Scientist: The target is a DUF2442 domain-containing protein from Pseudomonadota, possibly just one domain of it: MCACSVLADWKLAVTFNDGLSGMVDMCTLVHQDNAGVFKPLRDVAFFESAYLEYGAVTWPNGADISPLAMYKAIKRDGIWQGDDELC

The starting binder is a nanobody: QVQLVESGGGLVQAGGSLTLSCVASGRASYYHAHGWFRQAPGKEREFVAAINDPGGPTNYADSVKGRFTISRDDAKNTVYLQMNSLKPEETAVYYCAASAATKNFYRAEYYAYWGQGTQVTVSS

Backbone model:
Amino acid sequence: MCACSVLADWKLAVTFNDGLSGMVDMCTLVHQDNAGVFKPLRDVAFFESAYLEYGAVTWPNGADISPLAMYKAIKRDGIWQGDDELC
Amino acid sequence: QVQLVESGGGLVQAGGSLTLSCVASGRASYYHAHGWFRQAPGKEREFVAAINDPGGPTNYADSVKGRFTISRDDAKNTVYLQMNSLKPEETAVYYCAASAATKNFYRAEYYAYWGQGTQVTVSS
């Protein structure tokens, strides 16, 4: 992954090195009851502190998301998202 | 809908073997890191084994190294835990879990999806 932009409503716009781009919708992951290490991302300022570390989007508490998993989901579906519609 | 379903639990004699399966469905199948955890009555949930993205490493709790093997069949969206030389103290509910993350797989808080658990009972 070579680019990541933070959007409103716990979304990211991402671009991969081959030019593939798409949306990552983290709203369900962040807001589900068992959010774990993603729970601090409910704070918008903390969510906006995302950065790239070795091509993975990462937050200061050590939470990250696999770029391979994002790539496969975006290539097949145009979006990476959770199953539940909490948002 | 249930997104991770464990199976293969049961009663086995000490020294015996058992294979657990975990089938992922829906968006849980996009989470390529998988872990097995277990919880005995009155104890905290503990890490057993994890497998990362395809081509990534496997990790085991020290207490199970050499006896347990985690593997995956991506075509079936299934993760397996082969448990050999089982001990009575390994009696527990075993949980499959899936993570979006790339690291820290020994920590339960990194896992977003969890199965209902499958009971393993190892008799003396």

Where does it sit?

Colleague: Its CDR1 meets the target's helix around K72 and the strand carrying W80. CDR3 lies along the target's loops around V37 and D64. Numbering is sequential along each chain, with no antibody scheme. All structures and binding effects here are predictions, not experimental findings.

Scientist: I'm thinking about T102S in the binder's CDR3. Worth it?

Colleague: Probably, yes. A gain in binding is predicted. Serine keeps threonine's hydrogen bonds to target D64 and its contact with target S66, so the methyl group seems dispensable. Farther away, binder S29 picks up a hydrogen bond to target R76, and binder Y30 one to target W80. The local contacts alone don't explain the gain. This variant becomes the parent.

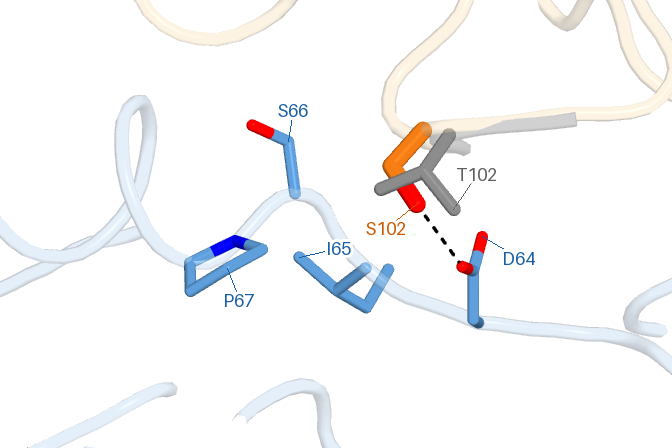
T102S beside target D64, S66 and P67, with the old side chain gray, the new one orange and target residues blue. Each close-up shows one of several predicted models, with close polar atoms joined by dashes; the text goes by what most predictions agree on, which may be fewer bonds.

Scientist: Can I order K103S without worrying about losing binding?

Colleague: No, predicted binding drops sharply. This CDR3 lysine forms a salt bridge with target E53 and lies against target D64. Serine hydrogen-bonds to D64 but loses the bridge. That acidic patch probably needs a long, positively charged side chain. The parent keeps K103.

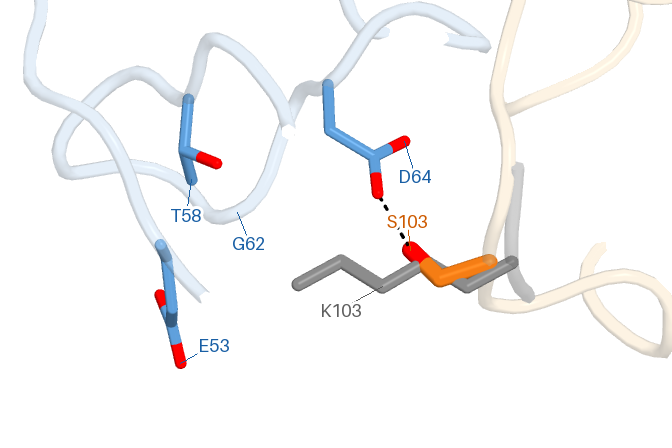
K103S with target E53, T58, G62 and D64.

Scientist: Is binding better after A100L/Y110L, both in CDR3, or not?

Colleague: Not. It's predicted to be much worse. In the parent, A100 touches target W80 and bonds backbone to backbone with target S66. Y110 rests against target V37 and G62 and hydrogen-bonds to the G62 backbone. The variant has no reliable placement on the target, so I can't describe new contacts or blame either leucine.

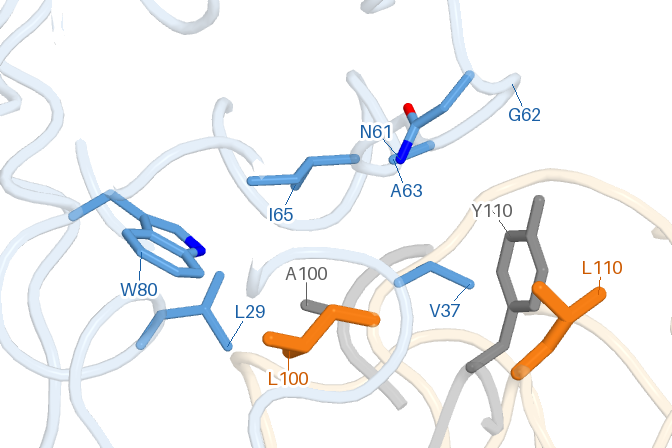
A100L/Y110L with target L29, V37, G62 and W80.

Scientist: Would H32D/A112L be worth making?

Colleague: Probably, yes; modelled binding improves. In CDR1, histidine only leans on target A69 and K72, while aspartate keeps the A69 contact and forms a salt bridge with K72. In CDR3, alanine offers just a backbone hydrogen bond to target Q32. Leucine shifts that bond to target N34 and nestles among target L29, A35 and F38. Charge pairing and burial of a hydrophobic patch could both help, though I can't divide the credit. Both mutations join T102S in the parent.

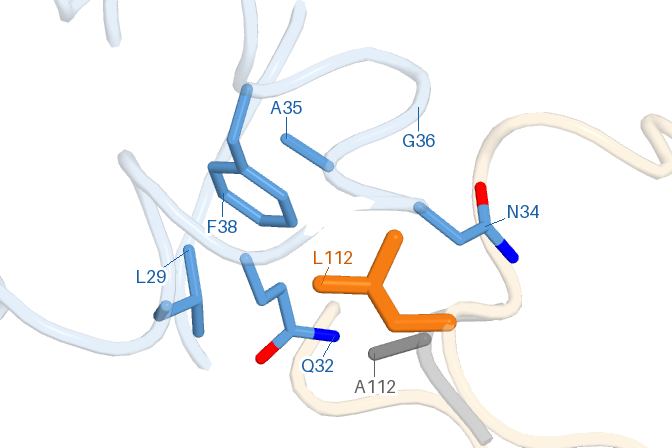
A112L with target L29, Q32, N34, A35 and F38.

Scientist: Can I safely order K103N/Y111L?

Colleague: No, a large loss of binding is expected. Like serine, asparagine at 103 trades the salt bridge to target E53 for a hydrogen bond to target D64. Position 111, also in CDR3, only grazes target N34 with either side chain. Some CDR1 hydrogen bonds disappear too. Given K103S, I suspect the missing charge, though Y111L isn't tested alone.

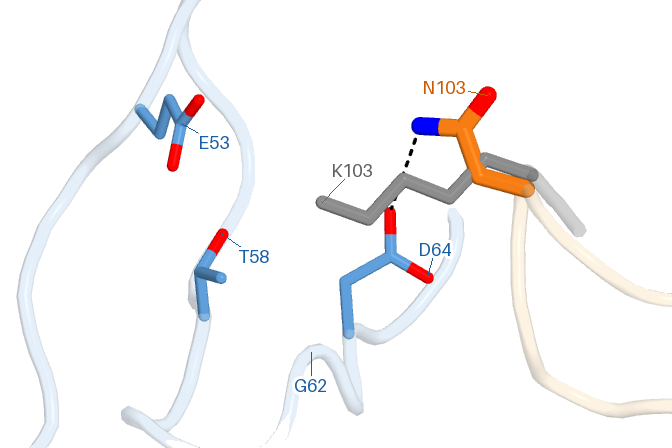
K103N with target E53, T58, G62 and D64.

Scientist: Does R27K/Y110Q improve binding?

Colleague: No, the prediction is far worse. In CDR1, arginine lies against target Q81, which lysine hardly reaches. At 110, glutamine still touches target V37 but loses both the packing and the hydrogen bond at target G62. A flexible amide may be a poor substitute for a flat ring, but either mutation could contribute.

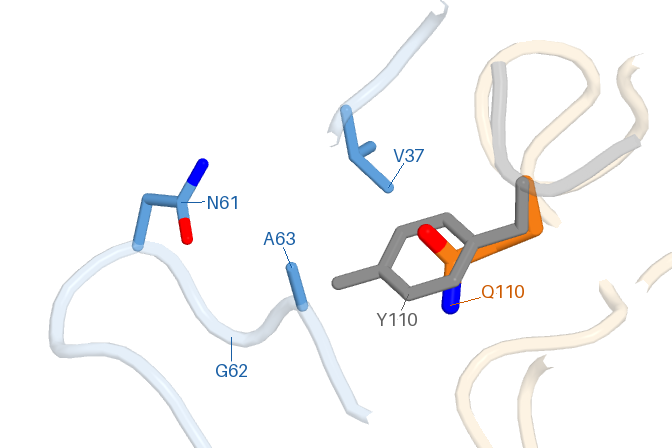
Y110Q with target V37, N61, G62 and A63.

Scientist: What about Y30P/A100V? Worth it?

Colleague: Not for binding; little change is expected. Y30 in CDR1 touches target A73, W80 and Q81 and hydrogen-bonds to target D77, I79 and W80. Proline makes no lasting contact. Valine at 100 keeps the backbone bond to target S66 and extends the packing from target W80 to L29 and F38. A gain may offset a loss, or neither may matter much. The parent stays as it is.

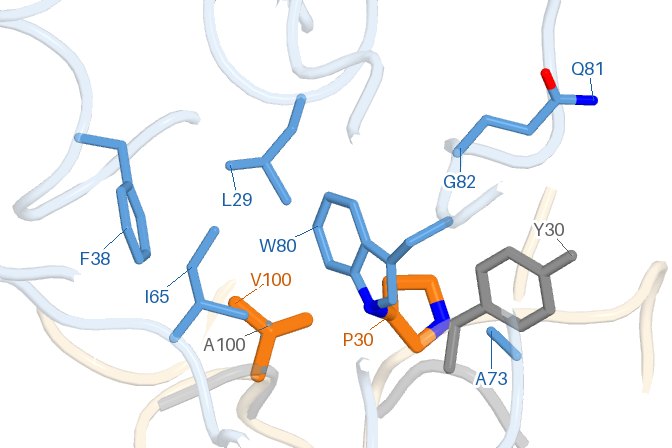
Y30P/A100V with target L29, F38, A73, W80 and Q81.

Scientist: Can I order A100P/E109Y and keep the binding?

Colleague: No, it likely falls a long way. Proline retains the backbone bond to target S66 and adds contact with target L29, F38 and I65. Tyrosine at 109 retains glutamate's backbone bond to target V37 and settles against target G36 and V37. However, binder D32 loses its salt bridge to target K72. The richer local contacts don't explain the drop. Proline might strain CDR3, but that is a guess.

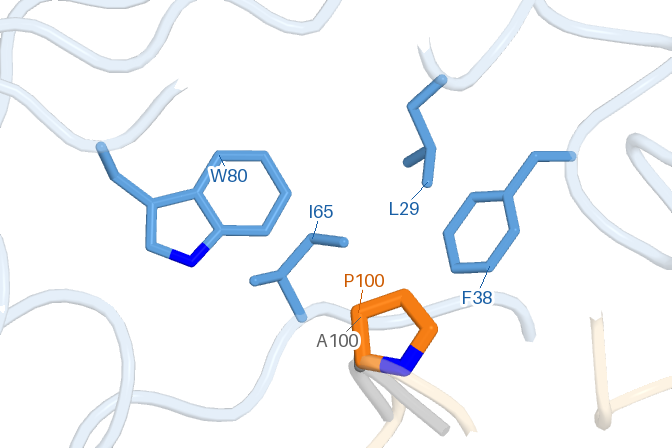
A100P with target L29, F38, I65 and W80.

Scientist: Is binding better with Y110V alone?

Colleague: No, it's predicted to be worse. Valine only brushes target V37 and loses the tyrosine's hold on target G62. Binder N104 hydrogen-bonds to the G62 backbone instead, while CDR1 loses some contacts. Valine is probably too short to span the surface the ring covers. Y110 stays.

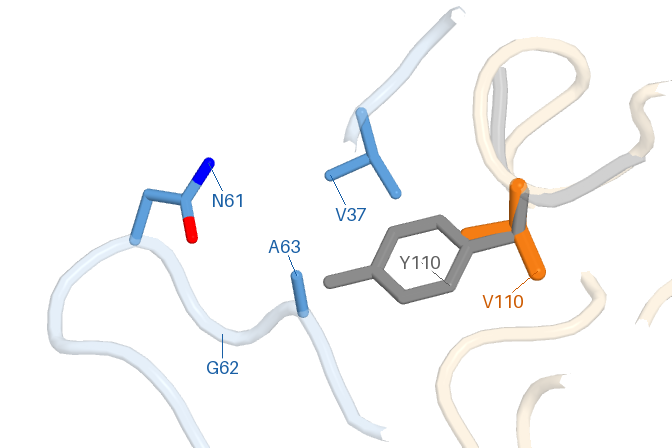
Y110V with target V37, N61, G62 and A63.

Scientist: I'm considering Y31I/L112R. Is that worthwhile?

Colleague: Probably not; binding is predicted to fall steeply. In the parent, both Y31 in CDR1 and L112 touch target L29, and L112 also meets target A35 and F38. No dependable bound structure emerges for the variant. Arginine would bring a charge to a hydrophobic patch, a plausible cost, but I can't separate that from losing the ring at 31.

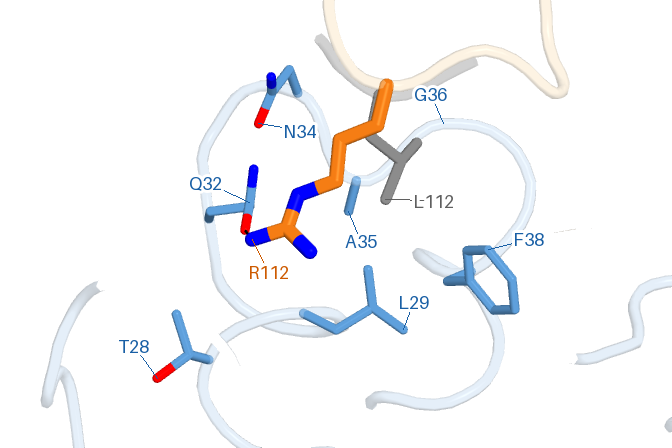
L112R with target L29, Q32, A35 and F38.

Scientist: Can I order Y110R without risking binding?

Colleague: No, the modelled loss is large. Arginine keeps a hydrogen bond to the backbone of target G62 and even adds a salt bridge to target D64. What it gives up is the packing against target V37 and G62, and some CDR1 contacts go as well. This suggests that the ring's fit matters here, and that a new charge pair can't replace it.

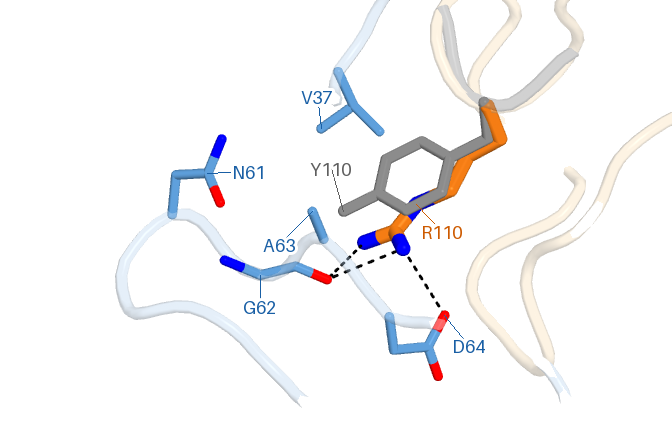
Y110R with target V37, G62 and D64.

Scientist: Is binding better after L112V, or not?

Colleague: Not better; essentially unchanged in the prediction. Valine reaches the same target residues, L29, A35 and F38, while its backbone hydrogen bond moves from target N34 to Q32. Binder Y31 also regains contact with target W80. The patch seems to accept either branched hydrophobic side chain. The parent keeps leucine.

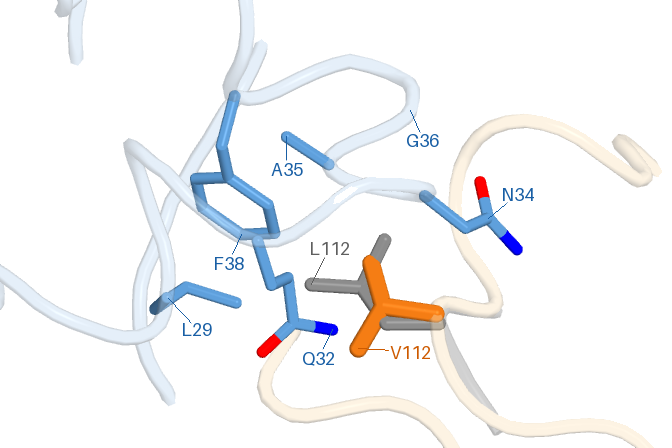
L112V with target L29, Q32, N34, A35 and F38.

Scientist: Is Y30I/Y113N worth a try?

Colleague: Not for binding, which should stay about level. Isoleucine still touches target W80 and Q81 but makes none of Y30's hydrogen bonds. Asparagine at 113, at the end of CDR3, loses tyrosine's hydrogen bond to target Q32, although binder L112 now leans against that residue. Those bonds may be worth little, perhaps because water can replace them.

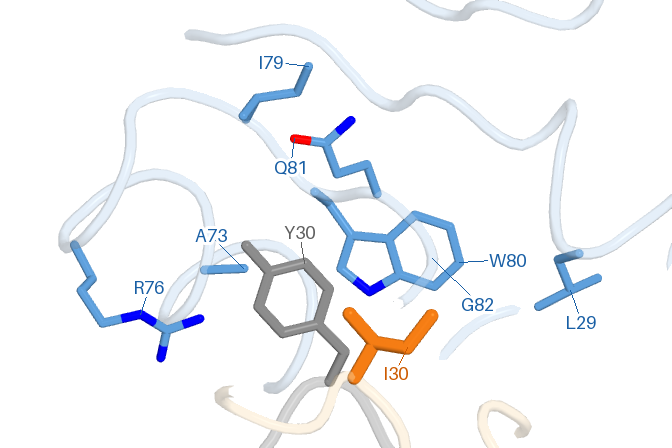
Y30I with target A73, I79, W80 and Q81.

Scientist: Could I order Y30S/Y110L without losing binding?

Colleague: No, expect much weaker binding. Serine at 30 keeps only the contact with target W80. Leucine at 110 touches target V37 but leaves target G62, and binder E109 loses its backbone bond to V37. New hydrogen bonds from binder K103 and R107 apparently don't compensate. The earlier variants make Y110L the likelier cause, though this pair can't prove it.

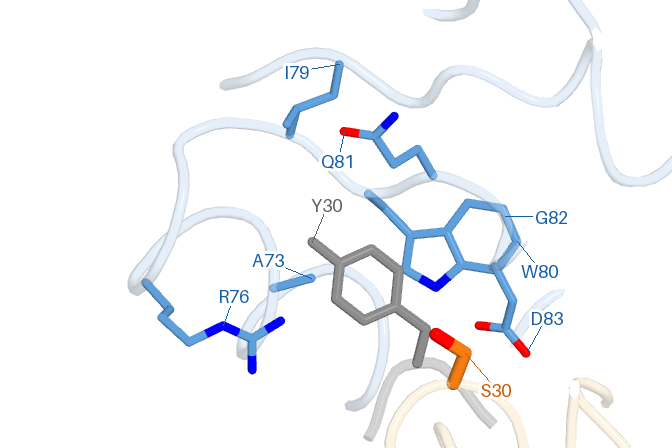
Y30S with target A73, I79, W80 and Q81.

Scientist: Does Y30E on its own give better binding?

Colleague: No, predicted binding is about the same. Glutamate gives up tyrosine's hydrogen bonds, stays against target W80 and forms a salt bridge with target R76. It also sits near the negative charge of target D77, so attraction and repulsion may cancel. Position 30 looks tolerant despite the tyrosine's extensive contacts. The mutation isn't carried forward.

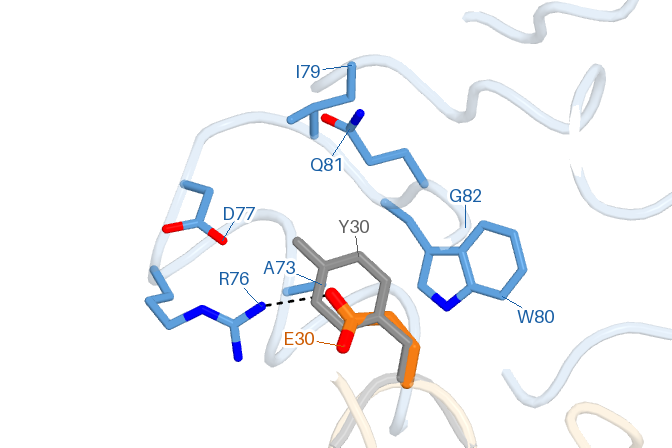
Y30E with target R76, D77 and W80.

Scientist: And D53Q in the binder's CDR2? Worth it?

Colleague: Not for binding; no real change is expected. Aspartate and glutamine both rest against target L68, a contact that presumably needs no charge. Binder S29 and Y30 lose hydrogen bonds to target R76 and W80, with no evident cost. The parent keeps aspartate.

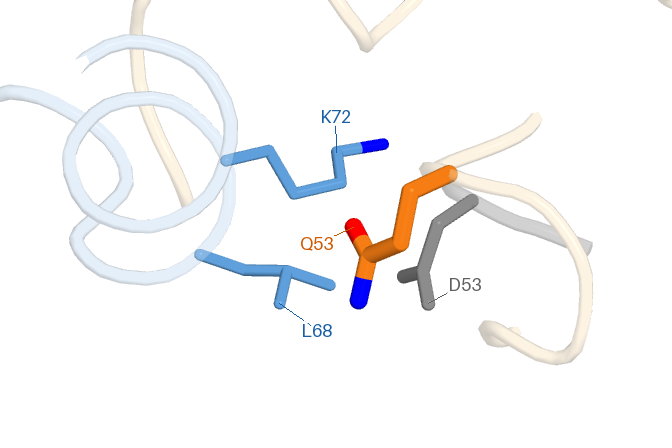
D53Q with target L68 and K72.

Scientist: Which design comes out best overall?

Colleague: The one carrying H32D/T102S/A112L. It is predicted to bind far better than the start, with a confidently modelled interface: QVQLVESGGGLVQAGGSLTLSCVASGRASYYDAHGWFRQAPGKEREFVAAINDPGGPTNYADSVKGRFTISRDDAKNTVYLQMNSLKPEETAVYYCAASAASKNFYRAEYYLYWGQGTQVTVSS

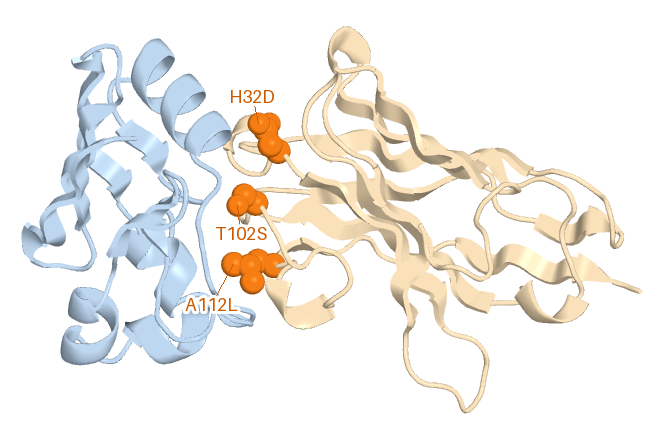
The final complex, with the target pale blue, the binder pale orange and side chains that differ from the start as orange spheres.

Scientist: So what does this target want from a binder?

Colleague: The predictions mainly favor a well-fitted CDR3. That means lysine at 103 to reach target E53, and tyrosine at 110 to cover target V37 and G62. At 102, serine is preferred to threonine beside target D64. They also favor leucine or valine at 112 against target L29, A35 and F38, together with aspartate at 32 facing target K72, though the gain there comes from a paired change. Binder positions 30 and 53 leave room for variation.

Avoid short, neutral side chains at 103 and giving up the ring at 110, even for a salt bridge. Be wary of leucine or proline at 100 and arginine at 112, although each appears only alongside another mutation. Extra contacts alone are no assurance of better predicted binding.